# Substitutions in a minibinder against a Thermoprotei tetratricopeptide repeat protein

The target is a tetratricopeptide repeat group 5 domain-containing protein from Thermoprotei, or possibly one domain of it.

Target sequence: MDIEKLIEEGYRRPDHELEDYFRKLYEEFNDDPRIVYEYANVLDYLGKEREAIPLYREALRKGVSGKRHDMCLVQLASSLRLVGDFRESYEILSNLFHGTKEPSSLLFLSLTLVSLNKMDEAFCLMFRYILGKNEGFLEDYRRALTQYIDEICKNQGNI

Starting binder sequence: MSERSDLSEEFLDLDASVWKEFLREFYREIVSDDDDDDGFPNRFWARKIDNALADFLAQIRERRR

Co-folded model of the target and the binder:
């Protein structure tokens, strides 16, 4: 049985069949962290973040790896923020972003910082990333934005 | 926090079109046109990112003077 093909087959189903399909896969194949992770994803997509959180943790405990590992951390932290657990969300995303600089982790880290009322730090991370990556972006504002960002980022280390 | 608050308030006063262009560029960095090899659908990811960017913009709007 090819686990990846079972997952792909599940995602081809219409949205109203997703939860039942992946629950049955979880019931049979929960020793495989890929199945645990994808079932959590489906619950998350359907707005059941409180149910998804323990499954994301289970996938991590069972050693989900590769791209799924990093995405599992992003998804877990995103769900934690939505249910109000900002501190754990921040710690997960901060560790992940500093290790990978992956842009989705930066987005959700910035949202969590906003939720913690740390707006300057969120601006520093988001704008510095985009301005550093696309030199033509916002060129009419670039000089002023770069000056503001340099000043905000300088003070971020004191927070 | 006065100087740091003043700088953040100047960012909050940026024209809405600037914020929309920034968020659109961020979207392009995160959401690809193709599904990944690991099966996780791009449509799910795109929806999640759209919701996150809308939330960020809403937070900016709530904090404008």
């Amino acid at each position: 049985m090819d686990i990846e093909k079972l997952i792909e087959e599940g995602y081809r189903r219409p949205d109203h069949e997703l939860e039942d399909y992946f629950r049955k896969l979880y019931e049979e194949f929960n020793d495989d962290p890929r199945i645990v992770y994808e079932y959590a994803n489906v619950l998350d997509y359907l707005g059941k973040e409180r149910e998804a959180i323990p499954l994301y943790r289970e996938a991590l405990r069972k050693g989900v790896s590769g791209k799924r590992h990093d995405m599992c951390l992003v998804q877990l932290a995103s769900s934690l923020r939505l249910v109000g657990d900002f501190r754990e969300s921040y710690e997960i995303l901060s560790n992940l972003f500093h290790g990978t600089k992956e842009p989705s982790s930066l987005l959700f880290l910035s949202l969590t910082l906003v939720s913690l009322n740390k707006m300057d730090e969120a601006f520093c991370l988001m704008f510095r990333y985009i301005l550093g990556k696309n030199e033509g972006f916002l060129e009419d504002y670039r000089r002023a934005l770069t000056q503001y960002i340099d000043e905000i980022c300088k003070n971020q280390g004191n927070i | 926090m006065s100087e740091r608050s003043d700088l953040s308030e100047e960012f909050l006063d940026l024209d809405a079109s600037v914020w929309k262009e920034f968020l659109r560029e961020f979207y392009r960095e995160i959401v690809s046109d193709d599904d990944d090899d690991d099966g996780f659908p791009n449509r799910f990811w795109a929806r999640k990112i759209d919701n996150a960017l809308a939330d960020f913009l809403a937070q900016i709007r709530e904090r404008r003077r």

The site is mostly helical, and the 65-residue binder meets it with three helices. Helix 1 lies against target F123, Y148 and I152, and helix 2 runs past target F127, I130 and F137. Helix 3 extends from target Y11, D15 and Y45 across L107 and F108 to V114. All structures here are computed, and every statement about binding is a prediction drawn from a modeled interface, not a measurement.

## S8R

As a result of S8R, predicted affinity holds. In helix 1, the serine hydrogen-bonds to target D120 and touches F123, whereas the longer arginine rests on target Y148. The exchange appears even, and the starting binder remains the best design so far.

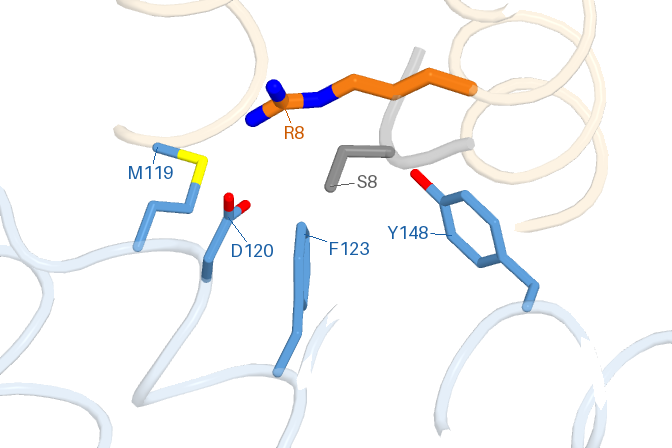
S8R near target M119, D120, F123 and Y148, with the old binder laid onto the new pose; the old side chain is gray, the new one orange and target residues blue. Here and below, any dashes link polar atoms that lie close in one sampled model; the description keeps to bonds found in a majority of the models.

## F22V+F44R

Should the binder carry F22V+F44R, its affinity is expected to rise. In helix 2, valine keeps target F127 and F137 but no longer reaches M126 or I130. In helix 3, arginine retains the phenylalanine's packing on target L18 and Y45, while adding a salt bridge to D15 and hydrogen bonds to the backbone of Y11 and R13. A long, positive side chain plausibly suits this partly polar patch, although neither substitution is tested alone. Both are carried forward.

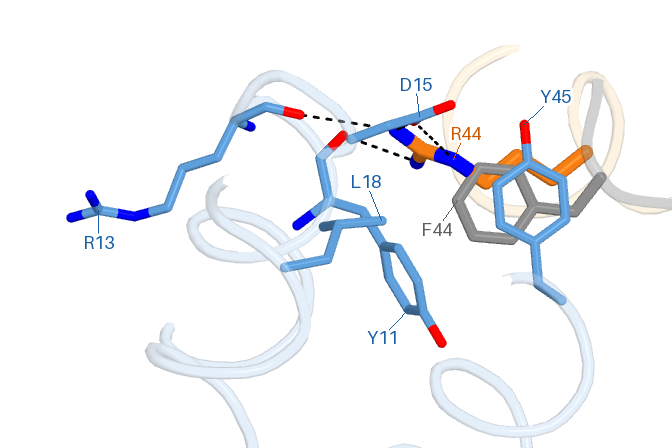
F44R beside target Y11, R13, D15, L18 and Y45.

## S8T

With S8T in place, predicted binding rises. Threonine loses the serine's hydrogen bond to the backbone of target D120 but still bonds to that residue, and it now packs on M119, as does binder L12. Its extra methyl group probably supplies nonpolar contact while preserving the hydroxyl. This mutant becomes the best design so far.

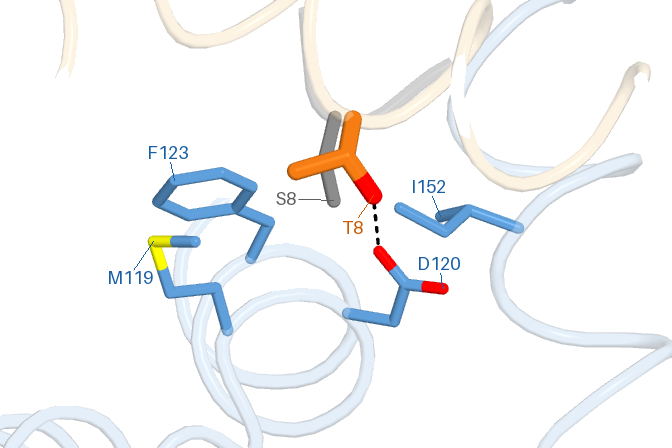
S8T among target M119, D120, F123 and I152.

## D38P+F56M

The model suggests that D38P+F56M leaves affinity lower than before. Loop position 38 has no lasting contact with the target in either form. In helix 3, methionine keeps target L111, V114 and M126 but loses S110, and binder R44 loses its salt bridge to target D15. A flexible chain may fill the space less well than a ring, though proline could also disturb the loop. The pair is discarded.

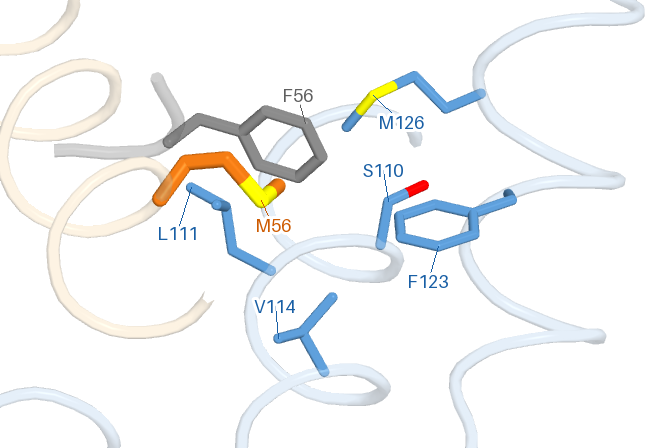
F56M with target S110, L111, V114, F123 and M126.

## E10R+E21A+D38N+F40D

E10R+E21A+D38N+F40D is predicted to favor binding. Binder R10 still lies on target Y148, exchanging the glutamate's hydrogen bond there for a salt bridge to E151. Alanine at 21 keeps contact with target F137, position 38 stays free, and aspartate at 40 gives up the phenylalanine's contact with target N41. Better charge matching may contribute, but the gain cannot be assigned to one substitution. All four enter the best design so far.

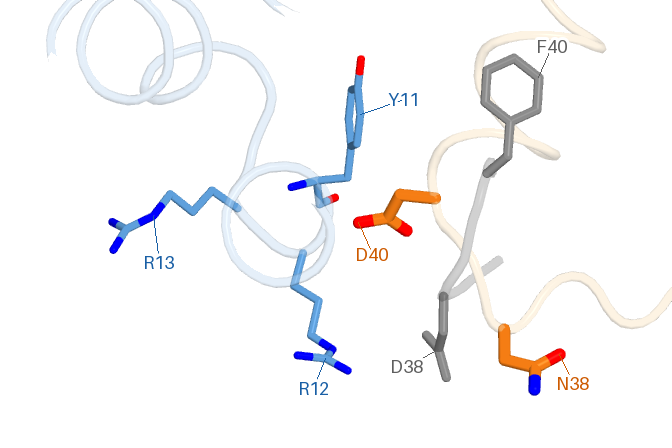
F40D and D38N near target Y11, R12 and R13, with the old binder laid onto the new pose.

## K48F

The K48F mutant is modeled to bind about as well as the best design so far. The helix 3 lysine forms a salt bridge with target D44 and a hydrogen bond with Q75. Phenylalanine forfeits these and packs against target V74, Q75, S78 and F108. Broader packing seems to offset the polar losses, and lysine is retained.

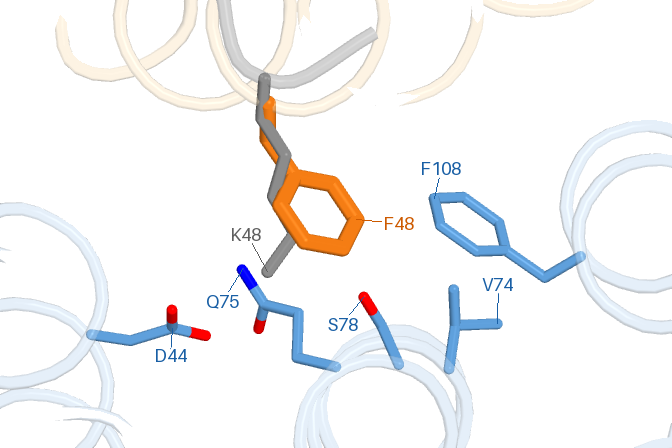
K48F among target D44, V74, Q75, S78 and F108.

## L14V

As a result of L14V, predicted affinity decreases sharply. From the loop after helix 1, leucine reaches target F127 and L145, while valine holds neither. Binder T8 and L12 also lose target M119. Valine is nonpolar too, so its shorter reach and branching near the backbone are the likely problem. Leucine stays.

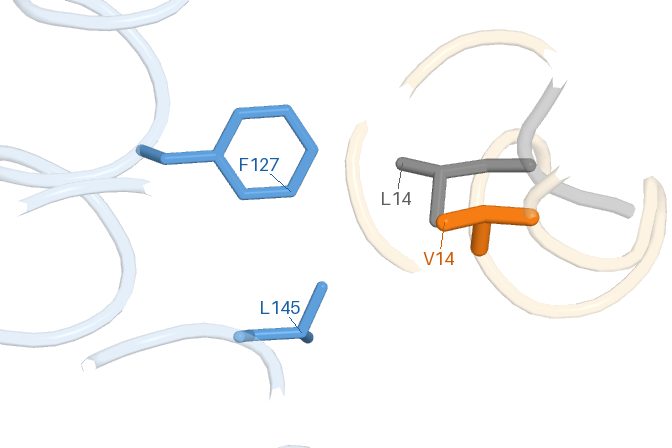
L14V opposite target F127 and L145.

## D40E

Should the binder carry D40E, its computed affinity holds steady. Unlike the aspartate, glutamate reaches from helix 3 to pack on target Y11 and hydrogen-bond to N41. It also approaches the like-charged target E38, and binder R44 loses its hydrogen bond to the backbone of target R13. These effects may cancel, and the substitution is not kept.

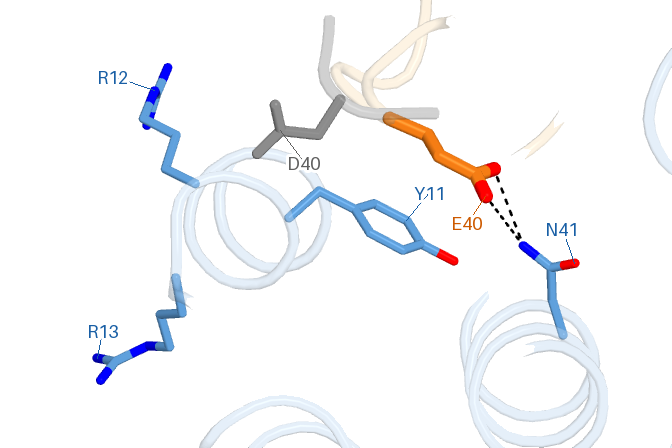
D40E near target Y11, R12, R13 and N41.

## F26L+R63A

With F26L+R63A in place, predicted binding stays level. In helix 2, leucine keeps target I130 and gains L107 but loses L106, M126 and Y129. At the end of helix 3, alanine keeps target M119 but gives up the arginine's packing and backbone hydrogen bond at V114. Binder V22 and L23 now pack on target M126, which may compensate. Neither substitution is adopted.

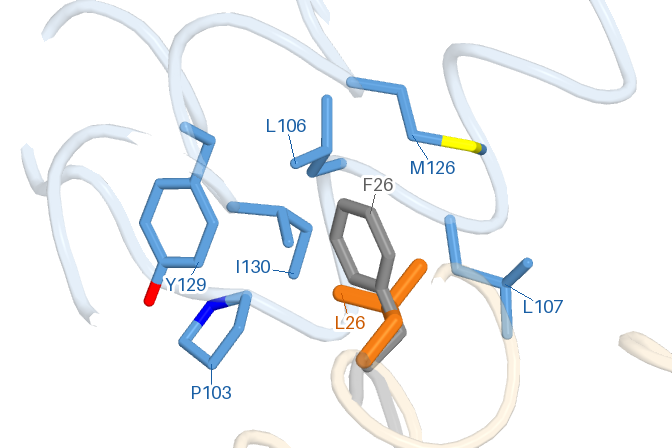
F26L with target P103, L106, L107, M126, Y129 and I130.

## D40Y

The model suggests that D40Y leaves affinity where it was. Tyrosine packs on target Y11 and N41, which aspartate does not engage. Since glutamate also adds contacts without benefit, this position probably contributes little, and aspartate remains.

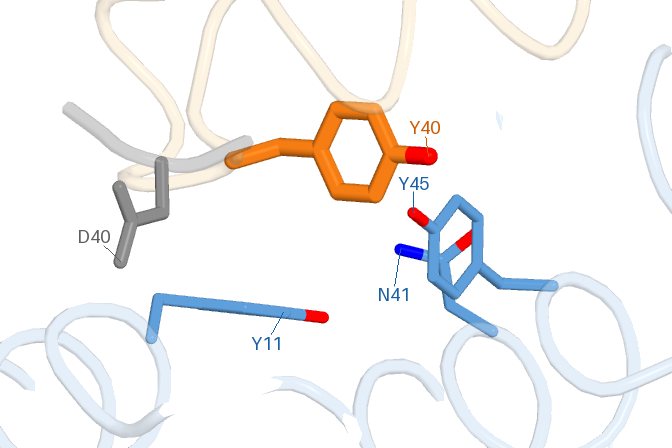
D40Y beside target Y11, N41 and Y45, with the old binder laid onto the new pose.

## R4A+V22R

R4A+V22R is predicted to disfavor binding strongly. Near the binder's N-terminus, position 4 moves from target M119 to I152. Arginine at 22 leaves target F127 and lies on F137 and L138. The pose shifts, and binder T8 loses target M119 and D120. A charge may be poorly accommodated where valine meets aromatic rings, but R4A could share the cost. Both are rejected.

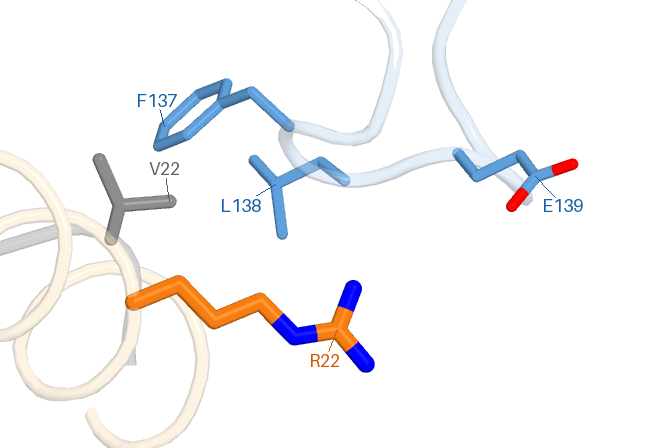
V22R near target F137, L138 and E139, with the old binder laid onto the new pose.

## R47K

The R47K mutant is expected to bind about the same. In helix 3, lysine keeps the arginine's packing on target Y45 but loses its hydrogen bond there and its salt bridge to D15. The bridge from binder R10 to target E151 also disappears. These links seem dispensable, and the best design so far is unchanged.

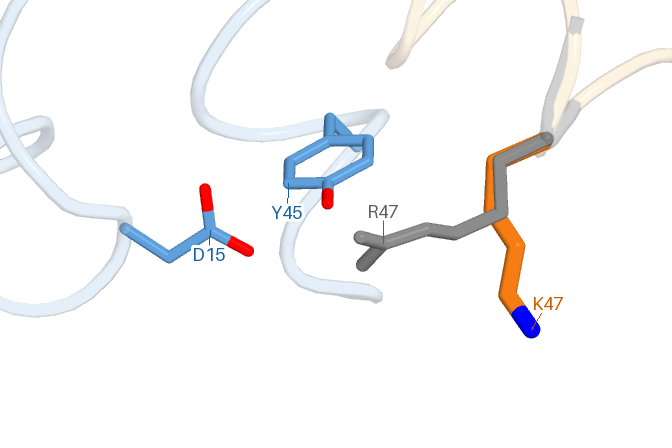
R47K beside target D15 and Y45.

## E25K+R44E+D55L+Q59K

As a result of E25K+R44E+D55L+Q59K, computed affinity drops steeply. Glutamate at 44 loses the arginine's links to target Y11, R13 and D15 and only grazes N41 and Y45. Leucine at 55 cannot replace the aspartate's salt bridge to target R81. Lysine at 25 keeps its packing but no longer hydrogen-bonds to target N134, while lysine at 59 stays on target V114. Lost charge pairing along helix 3 is a plausible cause, though no substitution is isolated. None is kept.

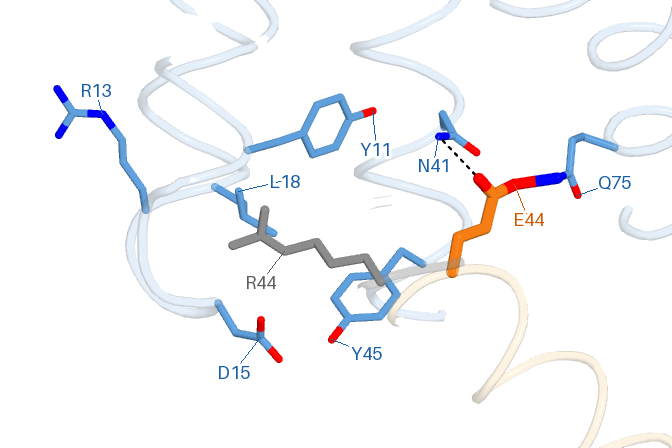
R44E with target Y11, R13, D15, L18, N41, Y45 and Q75.

## L7F+A21F

Should the binder carry L7F+A21F, its affinity is predicted to fall. In helix 1, F7 adds target Y148 to the leucine's contacts with E151 and I152, while F21, like alanine, meets only target F137. Binder V22 loses target F137, and binder E25 loses target I130. The bulkier rings may displace their neighbors, and the smaller residues are retained.

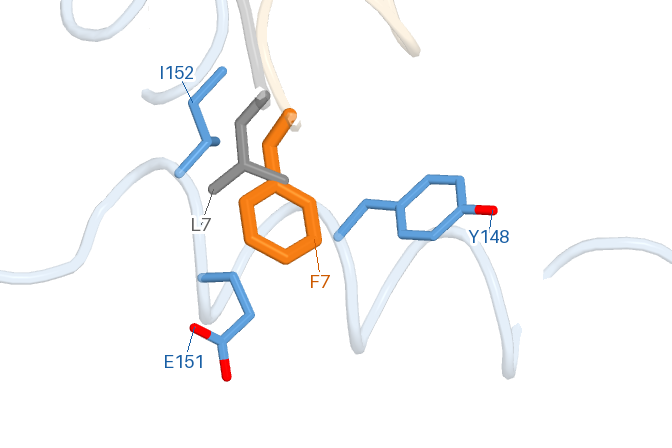
L7F against target Y148, E151 and I152.

## F11L+E25D+P41A+L53E

With F11L+E25D+P41A+L53E in place, modeled binding falls markedly. In helix 1, leucine at 11 keeps target F123 and Y148 but loses F127, I149 and I152. In helix 3, position 41 releases target Y11 and position 53 releases target L107. Aspartate at 25 preserves the glutamate's contacts. The decline probably reflects lost nonpolar packing at one or more of these places, and the set is discarded.

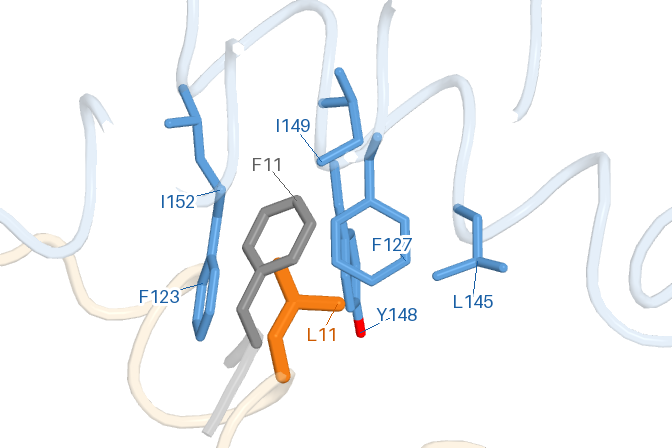
F11L among target F123, F127, L145, Y148, I149 and I152.

## V22E+L23Y+E29D+R47M

The model suggests that V22E+L23Y+E29D+R47M leaves affinity far lower than before. Glutamate at 22 leaves target F127 and merely brushes G136, F137 and L138, while tyrosine at 23 gains packing on target M126 and I130. The shorter aspartate at 29 loses target P103 and Y129, and methionine at 47 loses target D15 and Y45. As with V22R, a charge at 22 accompanies a shifted pose, suggesting a need for a nonpolar residue, though other substitutions confound both cases. None is carried forward.

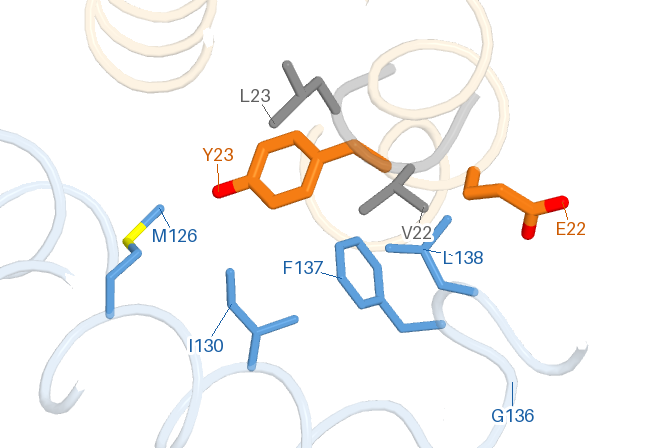
V22E and L23Y near target M126, I130, G136, F137 and L138, with the old binder laid onto the new pose.

## F56Q

F56Q is predicted to disfavor binding severely. Phenylalanine sits against target S110, L111, V114 and M126, whereas the glutamine mutant yields no reliable pose, so its contacts cannot be read. A polar amide is probably ill suited to this largely hydrophobic surface. Phenylalanine stays.

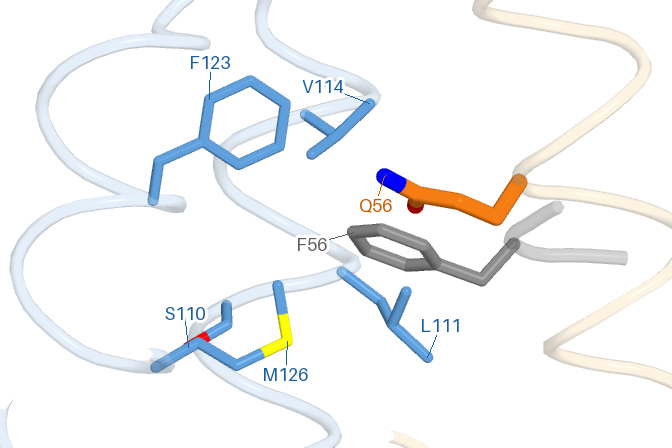
F56Q with target S110, L111, V114, F123 and M126.

## E3D

The E3D mutant shows essentially unchanged predicted binding. Neither acid makes a persistent contact from the N-terminal loop, which likely explains the indifference. The substitution is not kept.

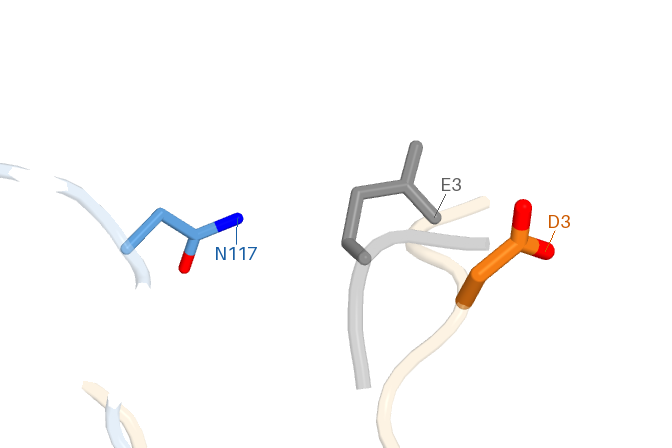
E3D near target N117.

## The final design and what the target favors

The best design overall carries S8T+E10R+E21A+F22V+D38N+F40D+F44R. It is predicted to bind far better than the starting binder, with a confidently modeled interface.

Final binder sequence: MSERSDLTERFLDLDASVWKAVLREFYREIVSDDDDDNGDPNRRWARKIDNALADFLAQIRERRR

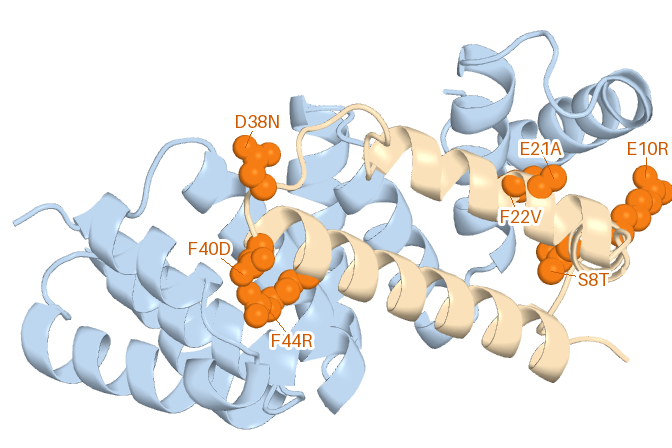
The final complex, with the target pale blue, the binder pale orange and side chains that differ from the start as orange spheres.

The predictions favor a hydrophobic core with well-matched polar groups around it. The clearest evidence, from single substitutions, supports binder F56 against target L111, V114 and M126, binder L14 reaching target F127 and L145, and binder T8 beside target M119 and D120. Combined substitutions suggest keeping an aromatic ring at binder 11, nonpolar residues at 22 and 53, arginine at 44 facing target D15, and aspartate at 55 facing target R81.

Binder positions 3, 40 and 48 tolerate the alternatives tried, as do 26 and 63 when changed together, and lysine serves at 47. The predictions argue against a polar residue at 56 or a shorter one at 14 and, less certainly, against charge at 22, acids at 44 and 53, and added rings at 7 and 21 together.